Q: The target is a response regulator receiver protein from Leptonema: MQAKFLICDDQKIRVQEIRQFLGANPKYTIVETFTNGREVADWVKRNPGKADVLILDIIMPVMDGYAAFFEIKQADPKLKVYFVSVENSPPLVKELAAQGAVGFSPKPLDRDKFVEKIKQIVGF

The starting minibinder is: MSEEIRELIHELEKLAELITVLAERYAASGGSDSPETRRDAFRLVSYSPKYIELERELREALAQ

The two are predicted to dock like this:
Amino acid sequence: MQAKFLICDDQKIRVQEIRQFLGANPKYTIVETFTNGREVADWVKRNPGKADVLILDIIMPVMDGYAAFFEIKQADPKLKVYFVSVENSPPLVKELAAQGAVGFSPKPLDRDKFVEKIKQIVGF
Amino acid sequence: MSEEIRELIHELEKLAELITVLAERYAASGGSDSPETRRDAFRLVSYSPKYIELERELREALAQ
């Protein structure tokens, strides 16, 4: 019935943009937002099962999204991780998919493509 | 300053820091074959070309 989202991006304007795009669906709830990979990985370790989807940037200070992804998978294997990043080389995207990422959108984020992919992932 | 230039500078600063940390870790490992070293190497191969790409874009934007 509802999908619970985490958003992690070091730029507040990107977090607001993603929040706005997801907010068009009243069945989506933003549980928490973060500005680096250390913050989101630590939160997931303390709160396994509290969210359904993480929207995750790759290039961030302190801990990048690639490193955070591996820690998160160990802490909560059921959390779906969707990447949104300027770093979009085909080898990287293929590697993230092979490691279990549920989706990827390049920056700048296309609202309609992003929302459609999220609907496919969560089913609504 | 344009939003494009501001964003490029920010991304370049982040990439430079990440590449430096990864390069130092990789060098300290001696290139040993471990999952962590393989991931660090993959990140270096991915992030270094992106840094070069964005640096070129910044130089072009500043030349306008």

A: All structures and effects on binding here are computed predictions, not measurements.

Q: The first step is Ser46Val, in the binder's second helix, where serine only grazes target Glu87 and Leu92. What happens?

A: It is predicted to be helpful, and is kept. Valine rests against both residues, and binder Arg43 settles against target Asp64. The larger, nonpolar side chain probably fills space that serine leaves open.

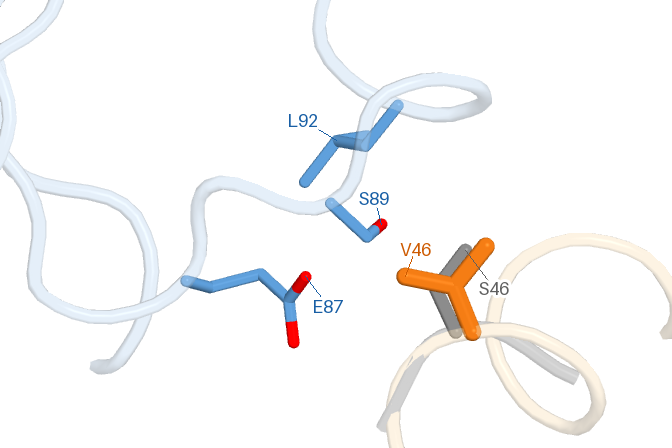
Ser46Val is shown with target Glu87, Ser89 and Leu92, the old side chain in gray, the new in orange and the target's residues in blue. The close-ups each come from a single predicted structure, whose polar contacts are dashed; the description keeps to bonds found in a majority of the models.

Q: What about Glu7Thr, Lys14Arg, Leu18His and Arg43His together?

A: Binder Glu7, Lys14 and Arg43 form salt bridges with target Arg14, Asp10 and Asp64 respectively, while Leu18 lies against target Ile59 and Asp64. The set is predicted to be very harmful, and the binder can no longer be placed reliably. Disturbed charge pairs may contribute, but no substitution can be singled out.

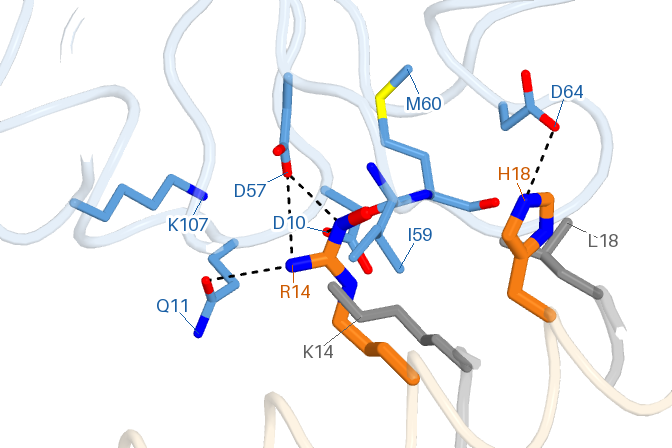
Lys14Arg and Leu18His appear near target Asp10, Ile59 and Asp64.

Q: And His10Arg, Leu18Val, Arg39Phe and Arg43Leu?

A: Besides changing Leu18 and Arg43, this replaces His10, which hydrogen-bonds to target Asp10, and Arg39, which leans on target Tyr66 and Phe70. The prediction is severe harm, with no trustworthy binding position. Leucine cannot reproduce the Arg43 salt bridge, one possible cause among several.

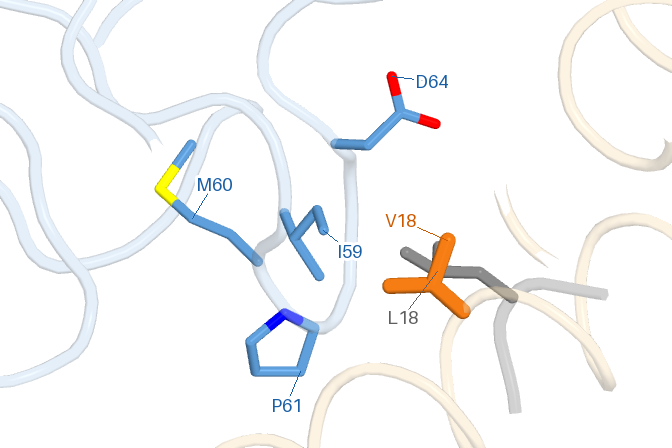
Leu18Val is drawn with target Ile59, Met60, Pro61 and Asp64.

Q: What does Tyr47Thr do alone?

A: Binder Tyr47 nestles against target Ile58, Ile59, Asp64 and Glu87, hydrogen-bonding to Asp64. Replacing it is predicted to be very harmful and leaves the docking uncertain. Threonine has a hydroxyl too, but is probably too short to span this patch.

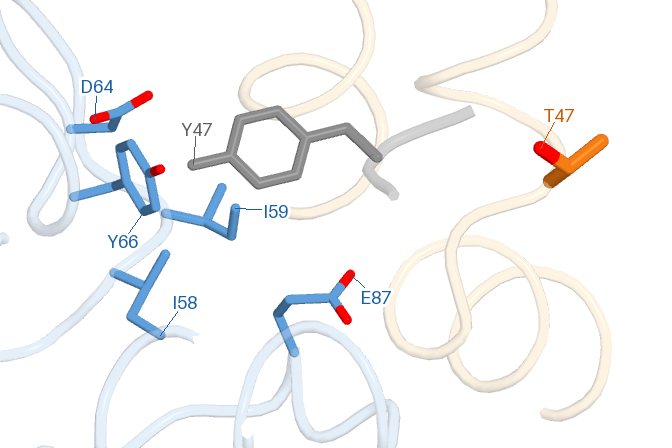
Tyr47Thr is laid onto the earlier design's pose beside target Ile58, Ile59 and Asp64.

Q: How about Lys14Glu, Arg39Ala and Arg43Val?

A: Binder Lys14 pairs with target Asp10 and hydrogen-bonds to the backbone of target Ile59, and both arginines touch target Tyr66. Great harm is predicted, and no dependable complex emerges. Removing three positive charges and putting an acid near Asp10 plausibly suits this acidic surface poorly.

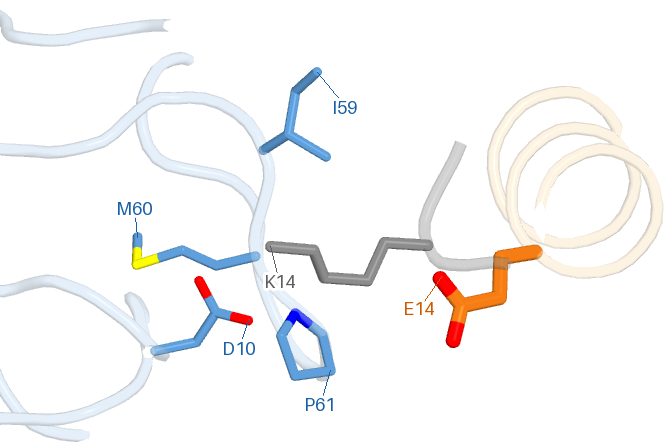
Lys14Glu is shown with target Asp10, Ile59 and Met60.

Q: Tyr47Lys replaces the ring lying on the target's two isoleucines and Asp64. How does it fare?

A: It is predicted to be highly harmful, with the binder's placement unresolved. Lysine could in principle pair with Asp64, so charge seems a poor substitute for the ring's shape.

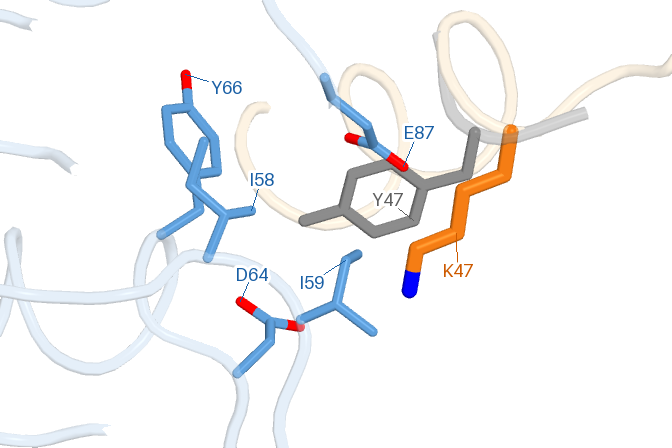
Tyr47Lys appears among target Ile58, Ile59, Asp64 and Glu87.

Q: What of Arg39Gln, Val46Met and Tyr47Trp?

A: Arg39 meets target Tyr66 and Phe70, Val46 meets target Glu87 and Leu92, and Tyr47 covers the isoleucine patch. The combination is predicted to be very harmful. Tryptophan keeps the hydrogen bond and also reaches Tyr66 and Leu92, but glutamine loses Phe70, methionine trades Glu87 for target Pro91, and binder Arg43 fits less closely against target Asp64. Two bulkier neighbors may crowd the site, though their effects cannot be separated from the glutamine's.

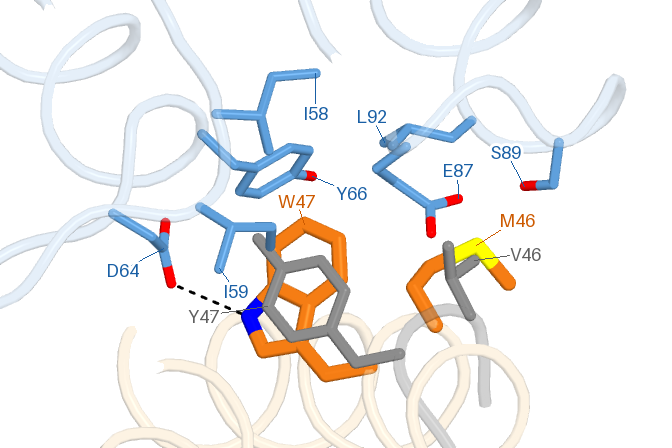
Tyr47Trp and Val46Met are drawn with target Asp64, Tyr66, Glu87 and Leu92.

Q: And Glu3Pro, His10Tyr and Leu54Phe?

A: Only His10 has steady target contacts, with Asp10 and Gln11. This step is predicted to be helpful, and all three substitutions join Val46 in the best design so far. Tyrosine keeps the hydrogen bond to Asp10 and now also presses against it, while Phe54 reaches target Val86. Either ring could account for the gain.

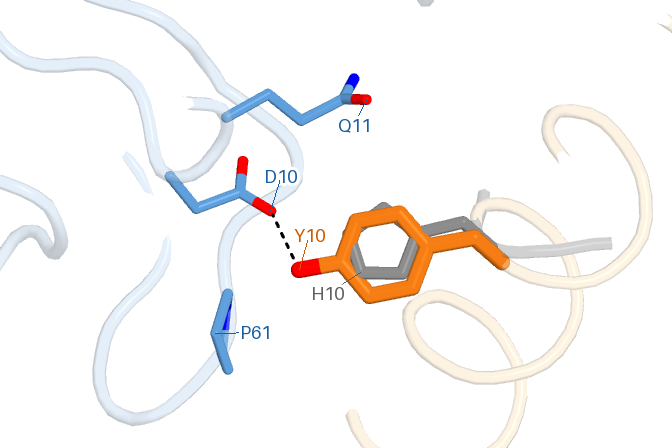
His10Tyr is shown beside target Asp10, Gln11 and Pro61.

Q: What comes of Glu11Gln, Ala23Ser, Pro35Ile and Glu55Ser?

A: Binder Glu11 just brushes target Gln11, Ile59 and Val86, and the others make no lasting contact. The prediction is that the set helps, so it carries forward. The contacts stay essentially the same and do not explain why.

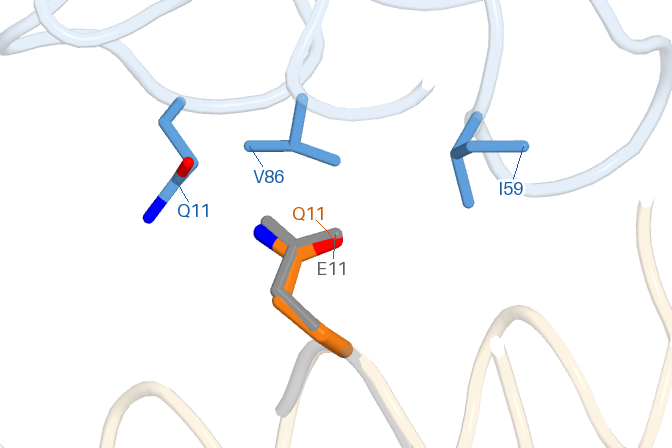
Glu11Gln appears with target Gln11, Ile59 and Val86.

Q: What if Tyr47Ile replaces the tyrosine bonded to target Asp64?

A: That is predicted to be very harmful. Isoleucine only skims target Glu87. Binder Val46 and Lys50 lose their hold on that residue, while Arg43 gains a salt bridge to it and loosens against Asp64. Hydrophobicity alone apparently cannot replace tyrosine's reach and hydrogen bond.

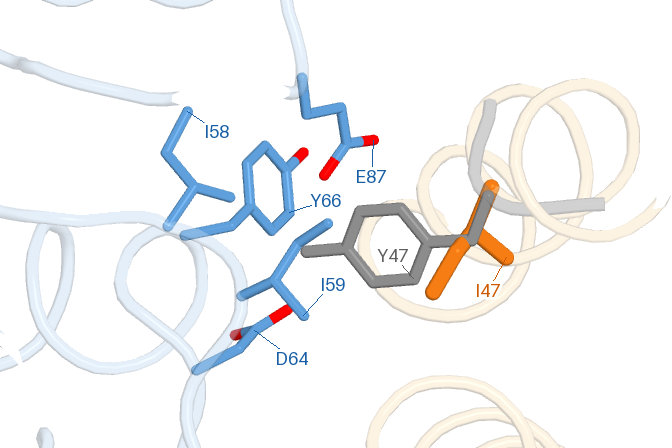
Tyr47Ile is drawn with target Ile58, Ile59, Asp64 and Glu87.

Q: How do Arg39Gln, Phe42Asp and Tyr47Gln do?

A: Along with Arg39 and Tyr47, this removes Phe42, which sits against target Tyr66, Leu92 and Glu95. Severe harm is predicted, without a credible bound arrangement. Losing two rings and introducing an acid near Glu95 are likely reasons.

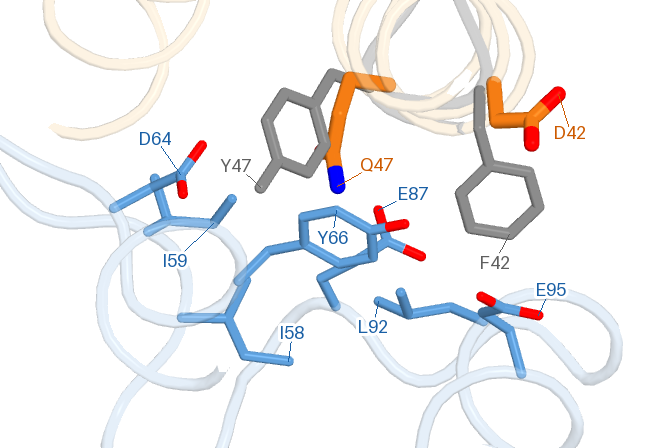
Tyr47Gln and Phe42Asp are overlaid on the earlier design's pose with target Asp64, Tyr66, Leu92 and Glu95.

Q: And Arg39Ser, Phe42Tyr, Arg43Gln and Lys50Ile?

A: The first three original residues all touch target Tyr66, and Lys50 hydrogen-bonds to the backbone of target Val86. The step is predicted to be highly harmful, and the complex is left undefined. Three positive charges disappear, which may matter beside so many target acids.

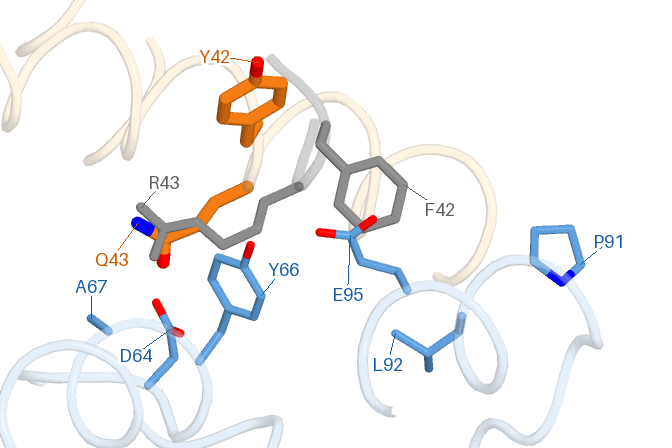
Arg43Gln and Phe42Tyr are shown near target Asp64, Tyr66, Leu92 and Glu95.

Q: What about Tyr10Glu, Leu15Tyr, Val46Lys and Tyr47Glu?

A: On the target, the two tyrosines bond to Asp10 and Asp64, the leucine touches Ile59, and the valine meets Glu87 and Leu92. The predicted effect is very harmful, with no reliable docking. Each new glutamate would face an aspartate, suggesting repulsion.

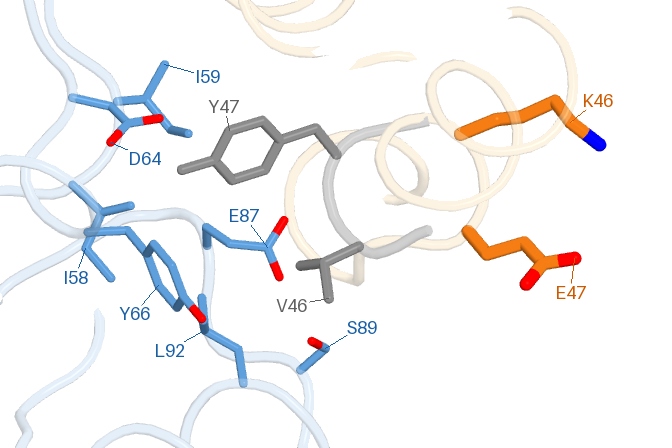
Tyr47Glu and Val46Lys are laid onto the earlier design's pose near target Asp64, Glu87 and Leu92.

Q: What happens with Lys14Arg, Leu15Ala, Leu18Tyr and Arg43Tyr?

A: Binder Lys14, Leu15 and Leu18 gather around target Ile59, and Arg43 pairs with target Asp64. This is predicted to do great harm, leaving the binder's position in doubt. Reshaping that cluster and removing the salt bridge could both contribute.

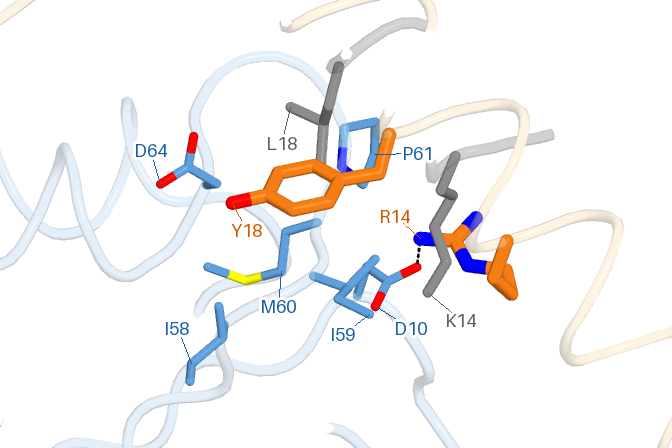
Lys14Arg and Leu18Tyr appear with target Asp10, Ile59 and Asp64.

Q: And Ser29Ala, where the serine has no steady target contact?

A: It is predicted to be harmless, but brings no clear gain and is not kept. Alanine does not engage the target either, which is probably why.

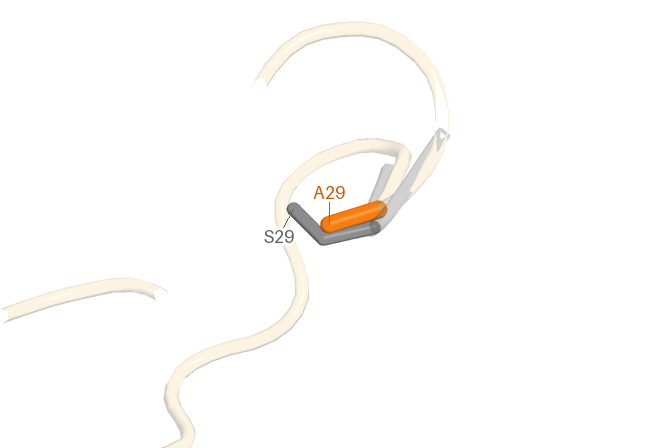
Ser29Ala is shown with no target residue close enough to draw.

Q: How about Glu7Gln, Phe42Gly, Arg43Gln and Tyr47Ser?

A: Binder Glu7 now hydrogen-bonds to target Gln11, and the other three cover the region around target Asp64 and Tyr66. The set is predicted to be very harmful, yielding no convincing complex. Two lost rings and a lost salt bridge probably contribute, and glycine may weaken the helix.

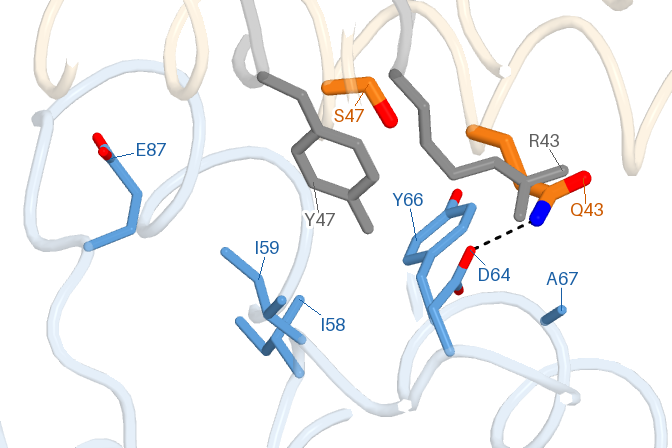
Arg43Gln and Tyr47Ser are drawn with target Ile59, Asp64 and Tyr66.

Q: What does Tyr10Trp do, where tyrosine lies against target Asp10 and Gln11?

A: The swap is predicted to be harmless, with little change either way, so tyrosine stays. Tryptophan fits less snugly against Asp10 but keeps the hydrogen bond and the Gln11 contact, which may suffice.

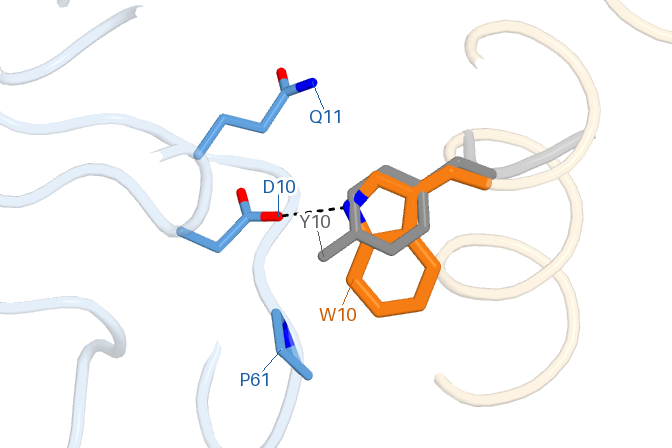
Tyr10Trp appears beside target Asp10, Gln11 and Pro61.

Q: Which design is best overall?

A: The one combining Glu3Pro, His10Tyr, Glu11Gln, Ala23Ser, Pro35Ile, Ser46Val, Leu54Phe and Glu55Ser. It is predicted to be far better than the start, with a confidently modelled interface: MSPEIRELIYQLEKLAELITVLSERYAASGGSDSIETRRDAFRLVVYSPKYIEFSRELREALAQ

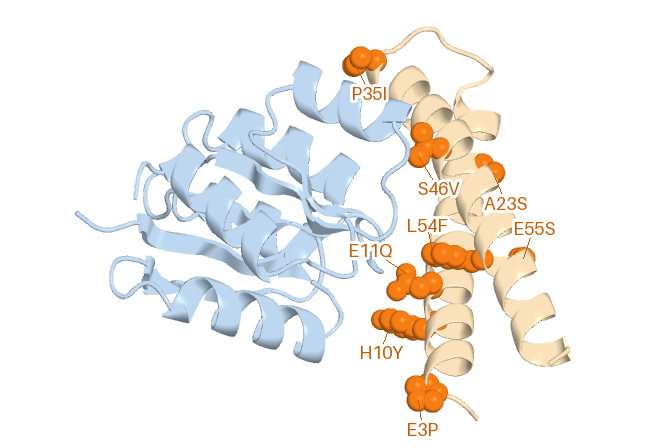
The whole complex shows the target in pale blue, the binder in pale orange and the substituted side chains as orange spheres.

Q: What does this target want from a binder?

A: The predictions favor tyrosine at binder position 47, covering target Ile58 and Ile59 while bonding to Asp64. Threonine, lysine and isoleucine each do far worse there. They also favor valine over serine at 46, and accept either tyrosine or tryptophan as a hydrogen-bonding ring at 10.

Evidence elsewhere comes from grouped substitutions and is less certain. It supports binder Lys14 and Arg43 opposite target Asp10 and Asp64, leucines at 15 and 18 around target Ile59, binder Arg39 and Phe42 against target Tyr66, and binder Lys50 and perhaps Phe54 by target Val86. The predictions argue against stripping these positive charges, placing acids opposite the target's aspartates, or shrinking the central rings.